The starting design was a 63-residue minibinder with two helices joined by a loop, set against a class I SAM-dependent methyltransferase from Nocardioides, or possibly one domain of it. All structures and binding changes described here are computational predictions, not observations.

Target sequence: MTGWRRGSDVSDTWRLDHPWATVYTFGMRHRLLAGAVGRVAFGTDLAGMYDAIAAIRDVPAGGTVLDVPCGGGVALSGLVGAPPLRYVAVDIAPAMLRRTARMAARLGVVVETLEADVAALPLQDRSVDLCLSLTGLHCFPDPRAAVRELARVSRDRIALTWLRSDAGLRYRPILAAGRAADLVGRSATADEVGGWLAEAGFDVTVQVDGSFGYAQARRG

Starting design: MDDDSDGGRGRRAALRRILRGVFERIMDSVKRDFRNHPNYDPEEQEEILREFREAFEAFLRAI

Here is the predicted structure of the unmutated complex.
Amino acid sequence: MTGWRRGSDVSDTWRLDHPWATVYTFGMRHRLLAGAVGRVAFGTDLAGMYDAIAAIRDVPAGGTVLDVPCGGGVALSGLVGAPPLRYVAVDIAPAMLRRTARMAARLGVVVETLEADVAALPLQDRSVDLCLSLTGLHCFPDPRAAVRELARVSRDRIALTWLRSDAGLRYRPILAAGRAADLVGRSATADEVGGWLAEAGFDVTVQVDGSFGYAQARRG
Amino acid sequence: MDDDSDGGRGRRAALRRILRGVFERIMDSVKRDFRNHPNYDPEEQEEILREFREAFEAFLRAI
């Protein structure tokens, strides 16, 4: 038996509507609770994630936003009051797509849901104005392939928020717990993500806060 | 796929204890925030805390 903790195990966990999905979705619905989780468990105020969500409003009317993995619709608040946009919410887990659709209905916003693997998006090259991947990269079986696909489909911007693979000693227990629960895969360092985006032709800024990385990239 | 040996059971138990410790610190932080932001009524506060604890306990049972 090889690959005991391979990224495919993480994907399977999320596909089965794991009880963590309920914890995650509930926690992210309440901003006060998300703040406490960020501070206590991850050493971050999540400001970079909220900045990425706010960037949705800067996409020109008629533009396209990709949200992968969409989770339970964490980023959908950025559509409230935004210009008319095509918003494509992607996840490999049908349960998370259903949660996203319910959140969209609650907020009165329109989204397209799409079940797909981030490593093989059914989208054309440079068809997306803003690619968002919020708290997702550490869940993808192949984070480099994911970044490559996001770079392929983006014509302008990419914003990533993720739990770094090189988070310091202080965060080892929570990383170990996430890996033991098959919620966290290989992930990536801040330098790796910056490098992959630069290789793909993007001008990238990466900031580190606690155990999290926040990348903002714009096609050069 | 899970490690069911005595060492594996011991490690899972230790990880559950760590996760519970982190969870209780989060709950304490949320309670402090409620005291500092009085725009939540007490019934809503209890609902948020109860629902989050229920979700967490379900997660612990699954691992």

Both helices lay across a mostly hydrophobic, helical surface. Helix 1 ran from the target's P173 and A177 past V40 to L32, with the binder's S29 and D33 making polar bonds to target R39. Helix 2 returned over the target's F26, V23 and W20 toward A181. Each mutant was made from the working design, the best so far, and compared with it.

## Mutant 1: A62R

The binder's A62, near the end of helix 2, rested on target P19. A62R was predicted to be tolerated, scoring about the same, and was not kept. The arginine found no lasting partner, which suggests that the P19 contact contributed little.

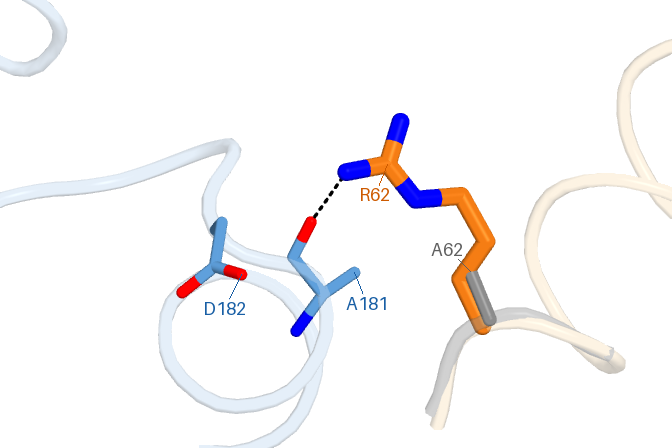
A62R near target A181 and D182, with the old binder laid onto the new pose; in close-ups the old side chain is gray, the new one orange and the target blue. Here and below, any dashes link polar atoms that lie close in one sampled model; some don't hold up in repeat predictions, and the text doesn't count them.

## Mutant 2: L15M+I18L+I26K

In helix 1, L15 touched target A177, I18 touched P173, and I26 covered A36, V37 and V40. Predicted affinity was far lower, and the mutant could not be placed reliably. Burying a charged lysine in a nonpolar patch is the likeliest cause, though the changes were not separated.

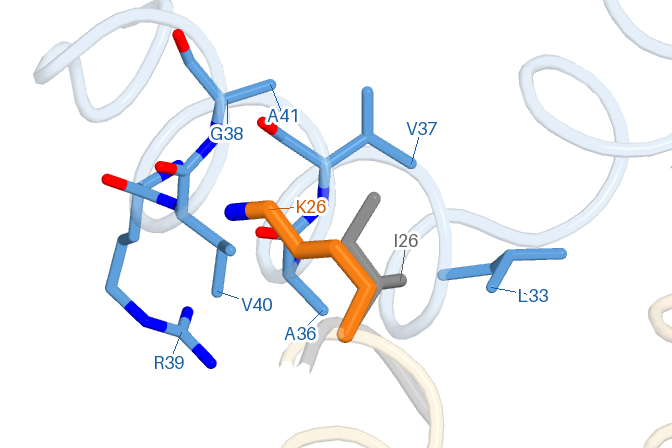
I26K among target A36, V37 and V40, with the mutant laid onto the earlier pose.

## Mutant 3: Y40E

The binder's loop residue Y40 leaned against target L32. Glutamate here was predicted to destabilize the complex severely, and no dependable binding geometry emerged. A short, charged side chain probably cannot cover a leucine as an aromatic ring does.

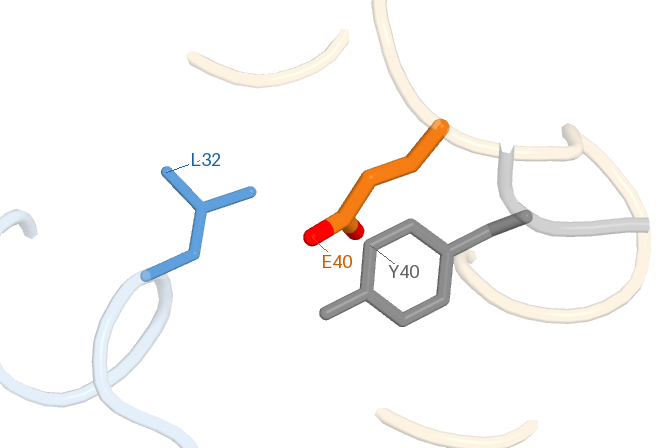
Y40E beside target L32.

## Mutant 4: R25P+K31Q+F59L

In helix 1, R25 lay against target V40 and K31 had no regular partner, while F59 in helix 2 spanned the target's H18, W20, A181 and L183. The mutant was inferior by the score. P25 only grazed V40, Q31 remained free, and L59 shifted to target P19, W20 and V23. The binder's L19 and I63 also lost target A177 and A181, respectively. Either a mid-helix proline or the smaller side chain at 59 could have loosened the fit.

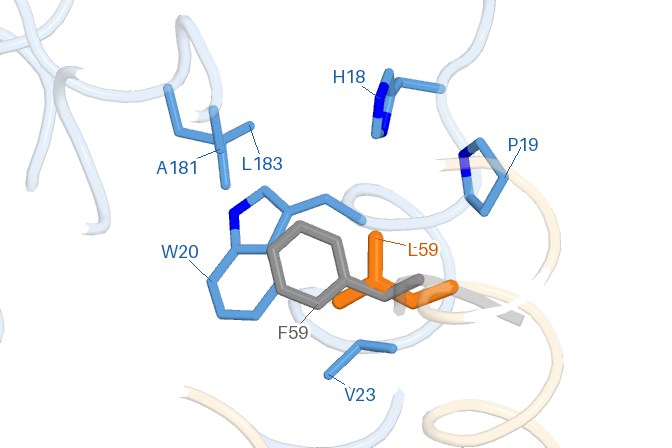
F59L among target H18, P19, W20, V23, A181 and L183.

## Mutant 5: L15E+I18R+F34I

These changes replaced the helix 1 residues touching target A177, P173 and L32, respectively. Together they were predicted to be highly damaging, leaving the binder's position uncertain. Two charges facing a nonpolar target helix may be responsible, but so may the loss of the F34 ring.

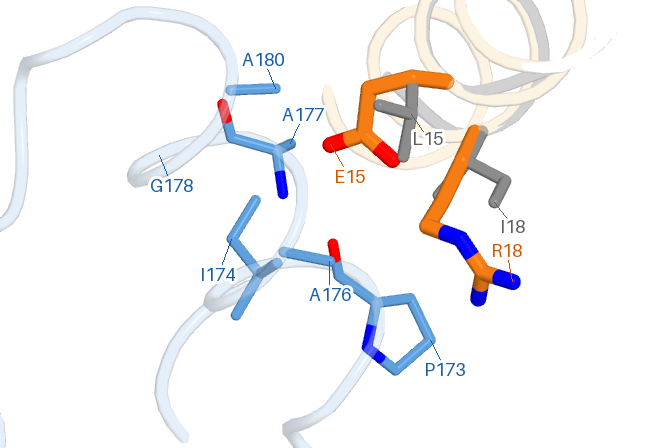
L15E+I18R near target P173 and A177, with the mutant laid onto the earlier pose.

## Mutant 6: V30M

V30, in helix 1, sat against target L33. With methionine, predicted affinity was much lower and the modelled complex was unreliable. Both residues are hydrophobic, so the trouble was probably too little room for the longer one.

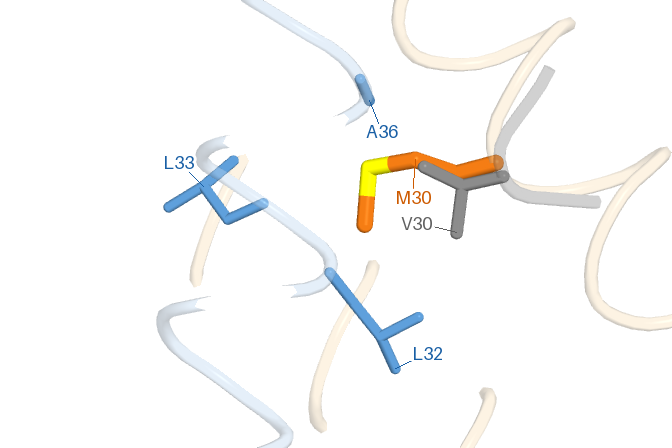
V30M near target L32, L33 and A36.

## Mutant 7: I48V

I48, in helix 2, met the target's F26 and H30. Valine proved far inferior by the score and gave no trustworthy placement. The isoleucine's extra carbon may be needed to reach those rings, although the contacts hardly explain so large an effect.

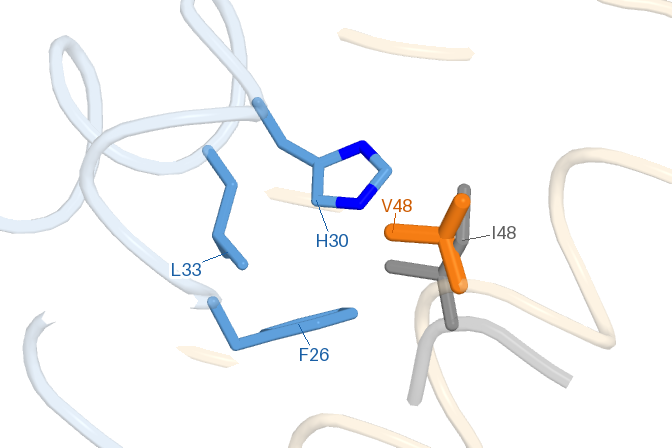
I48V near target F26, H30 and L33.

## Mutant 8: D33I

The binder's D33 formed a salt bridge with target R39 and also touched L32. D33I was predicted to destabilize the complex greatly, with no clear binding mode. Isoleucine could suit the leucine but cannot pair with arginine, so the charge was probably what mattered.

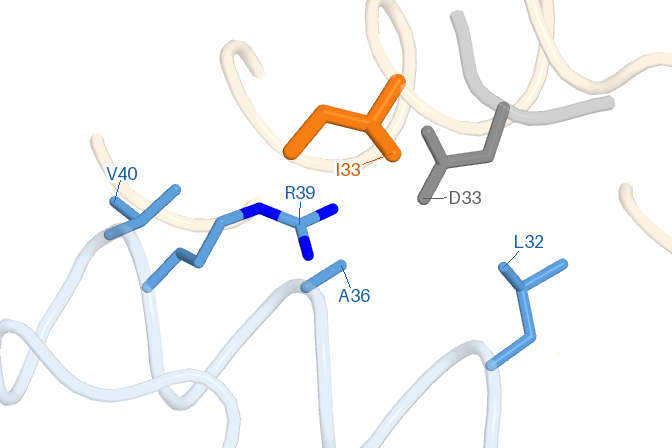
D33I near target L32, A36 and R39.

## Mutant 9: G21P+V22I+I63V

In helix 1, G21 had no stable contact and V22 touched target A41, while the terminal I63 met target A181. The combination was predicted to be advantageous and became the working design. P21 stayed off the target, I22 kept A41, and V63 only brushed A181. Elsewhere, the binder's R11 gained a hydrogen bond to the backbone of target A180. A fuller fit at 22 or a proline-induced adjustment of helix 1 might account for the gain, but no change can be credited alone.

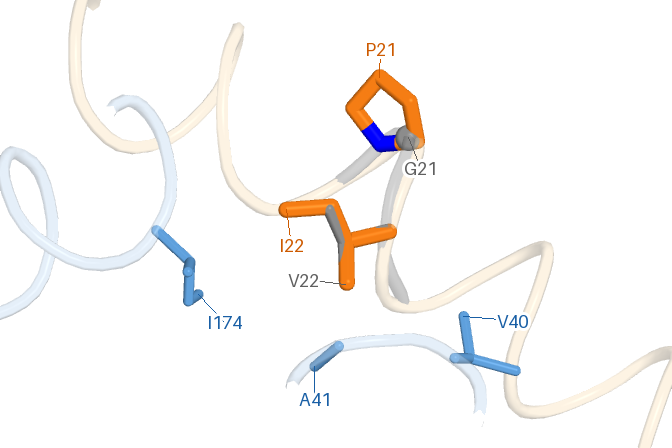
V22I and G21P near target V40, A41 and I174.

## Mutant 10: H37F+F52S+F59I

The loop's H37 touched target L32. In helix 2, F52 covered target V23, F26 and L33, and F59 met H18, W20 and L183. The mutant was predicted to be very damaging and could not be positioned with confidence. Removing both large rings from helix 2 plausibly hollowed out the interface, though H37F may have contributed.

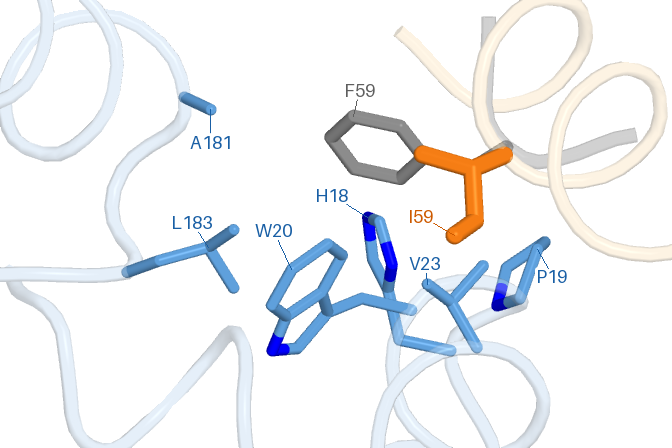
F59I near target H18, W20 and L183, with the mutant laid onto the earlier pose.

## Mutant 11: R11Y

The binder's R11 lay against target A180 and hydrogen-bonded to its backbone. Predicted affinity was lower with tyrosine. The ring still touched A180 but did not make the bond, suggesting that arginine's flexible reach to a backbone carbonyl was useful.

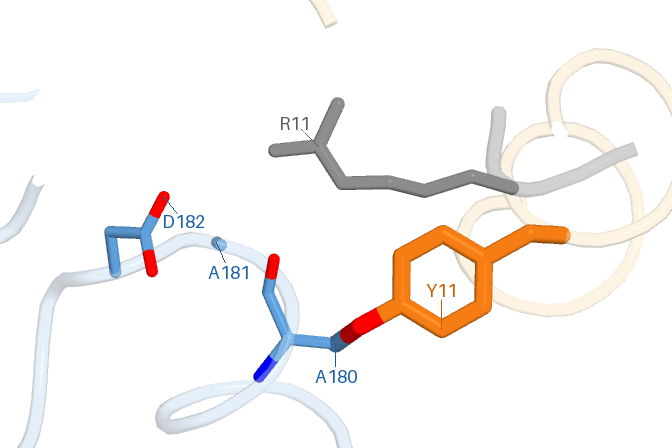
R11Y beside target A180, A181 and D182.

## Mutant 12: Y40W+A55H+A58M

The binder's Y40 touched target L32, while in helix 2 A55 sat against target T22 and V23, and A58 skimmed P19. This set was predicted to destabilize the complex. All three replacements were larger, yet none held a consistent contact. Added bulk, perhaps at the close-fitting position 55, may have displaced the binder.

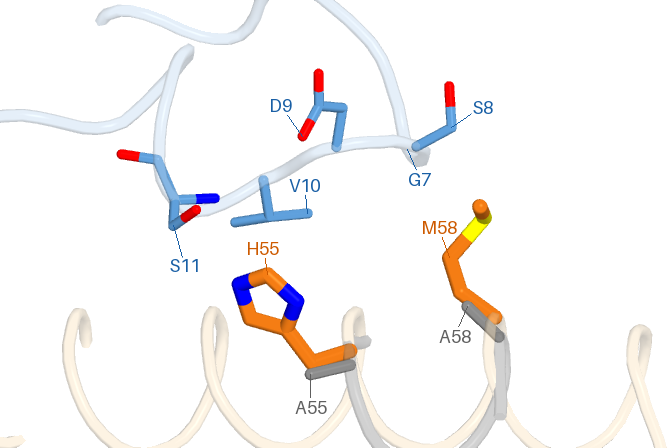
A55H+A58M with target residues G7 to S11, the old binder laid onto the new pose.

## Mutant 13: I22V+D33E+A58E

The binder's I22 touched target A41, D33 paired with R39 and touched L32, and A58 lightly met P19. The mutant was markedly inferior by the score, and its placement was doubtful. Valine at 22 had served in the starting design, so suspicion falls more on the glutamates: one lengthened the salt-bridging side chain, and the other put a charge near a nonpolar residue. Neither was tested alone.

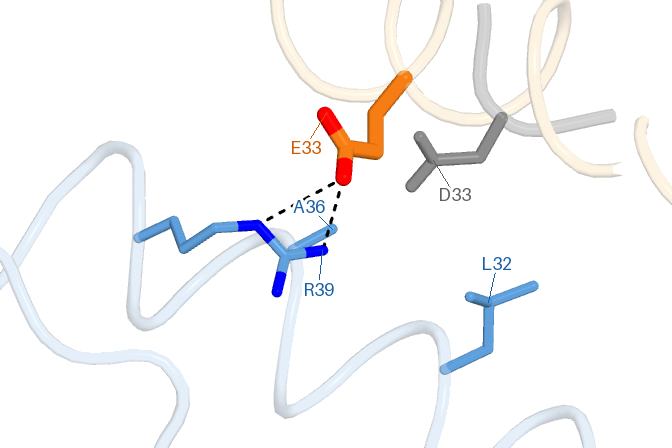
D33E near target L32, A36 and R39.

## Mutant 14: V30A

The binder's V30 still rested on target L33. Alanine was predicted to stabilize the complex, and this mutant became the working design. A30 made only light contact with target L33 and A36. The binder's F52 gained target G27, while D33 lost L32 but kept its salt bridge. Read alongside V30M, this suggests a tight spot where a small residue lets the neighbouring side chains settle closer.

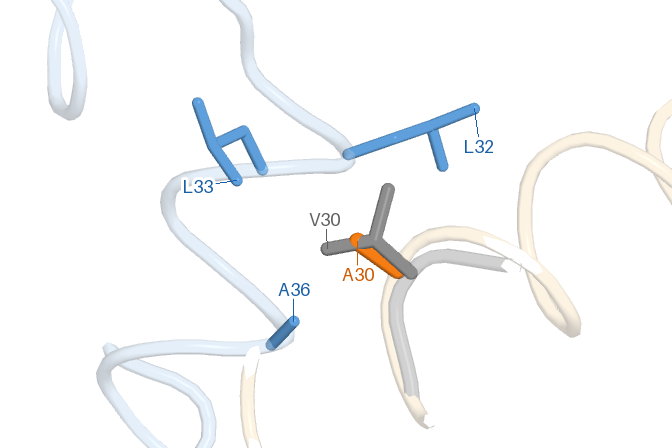
V30A near target L32, L33 and A36.

## Mutant 15: F34W

F34, at the end of helix 1, lay against target L32. F34W was predicted to be damaging. Despite its size, tryptophan scarcely reached L32, perhaps because its wider ring could not take up the same orientation.

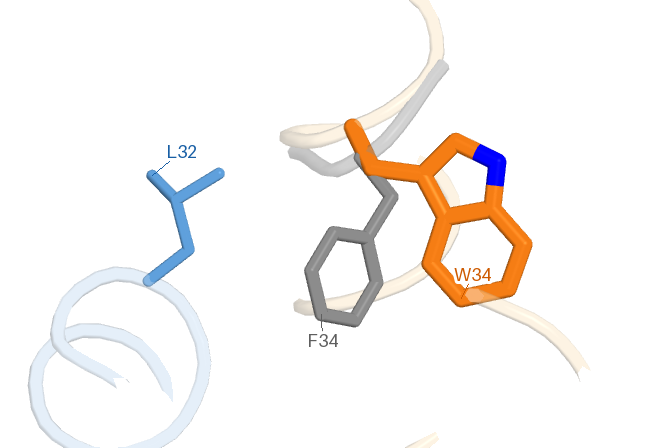
F34W beside target L32.

## Mutant 16: I26Q

The binder's I26 covered target A36, V37 and V40. Glutamine gave a far lower predicted affinity and no convincing arrangement of the complex. This single change supports the reading of mutant 2: the patch seems to need a hydrophobic partner, and even an uncharged polar group suits it poorly.

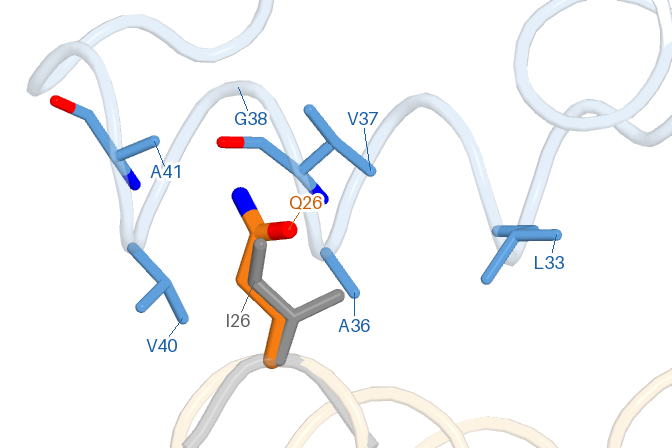
I26Q among target A36, V37 and V40, with the mutant laid onto the earlier pose.

## Mutant 17: L15I

The binder's L15 by now touched target A177 and A181. Isoleucine was superior by the score and was carried into the working design. It contacted A180 and A181 instead. Branching nearer the backbone may fit this shallow, alanine-rich surface better while keeping the contact nonpolar.

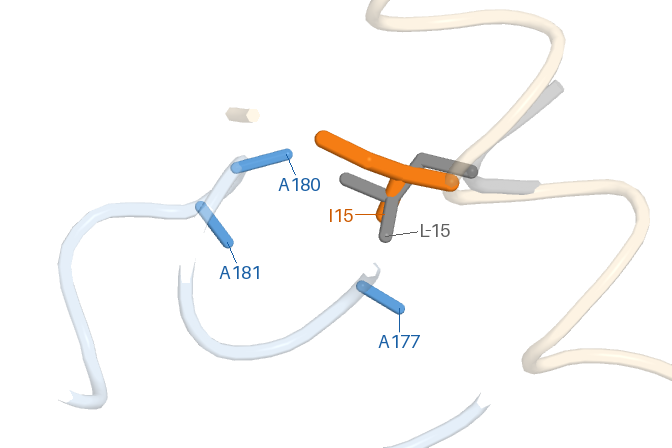
L15I near target A177, A180 and A181.

## Mutant 18: R11Y+H37A+E51R

The binder's R11 bonded to the backbone of target A180, H37 touched target L32, and E51 lay against target F26. Predicted affinity was lower, and the working design stood. Y11 again touched A180 without the bond, and A37 made only slight contact with L32. R51 kept F26 but brought a positive charge close to target R29. R11Y had already been unfavorable alone, so any cost of the other changes is uncertain.

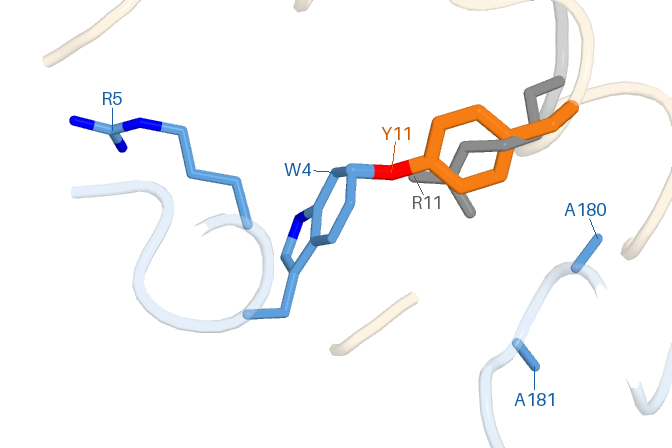
R11Y near target W4, R5, A180 and A181.

## The final design

The best design was mutant 17, carrying L15I+G21P+V22I+V30A+I63V. It was far superior to the start by the score, and its interface was predicted with confidence.

Final sequence: MDDDSDGGRGRRAAIRRILRPIFERIMDSAKRDFRNHPNYDPEEQEEILREFREAFEAFLRAV

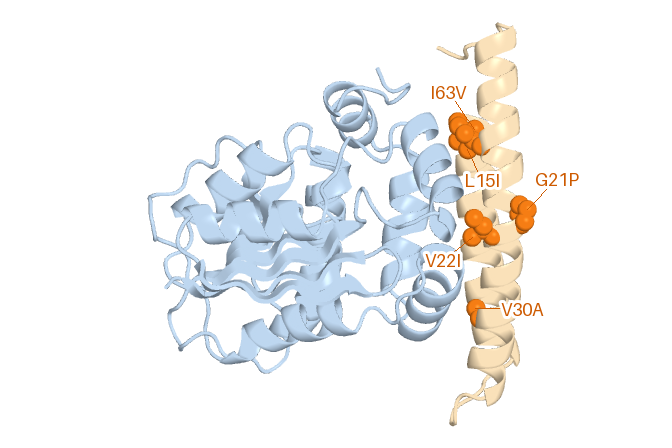
The final complex, with the target pale blue, the binder pale orange and the side chains that differ from the start as orange spheres.

## What the target wants

The predictions favor a closely fitted hydrophobic face. On helix 1, that means isoleucine at 26 over target A36, V37 and V40, isoleucine at 15 against A180 and A181, and a small alanine at 30. The binder's I18, L19 and I22 extend this face over target P173, A177, A41 and I174, though none was tested alone. Around target L32, phenylalanine at 34 and tyrosine at 40 were preferred to the alternatives tried, although Y40 was not among the final contacts.

On helix 2, the predictions favor isoleucine at 48 against target F26 and H30. Evidence from combined changes also supports a small residue at 55 and phenylalanines at 52 and 59, covering the target's V23, F26 and L33, and its H18, W20 and L183, respectively. Position 62 appears more permissive.

The favored polar residues have specific partners: the binder's D33, alongside S29, engages target R39, and R11 reaches the backbone of target A180. The predictions argue against losing those bonds, placing polar or charged groups on the nonpolar patches, adding bulk at 30 or 34, and shortening 48. Positive charge near target R29 is a more tentative risk.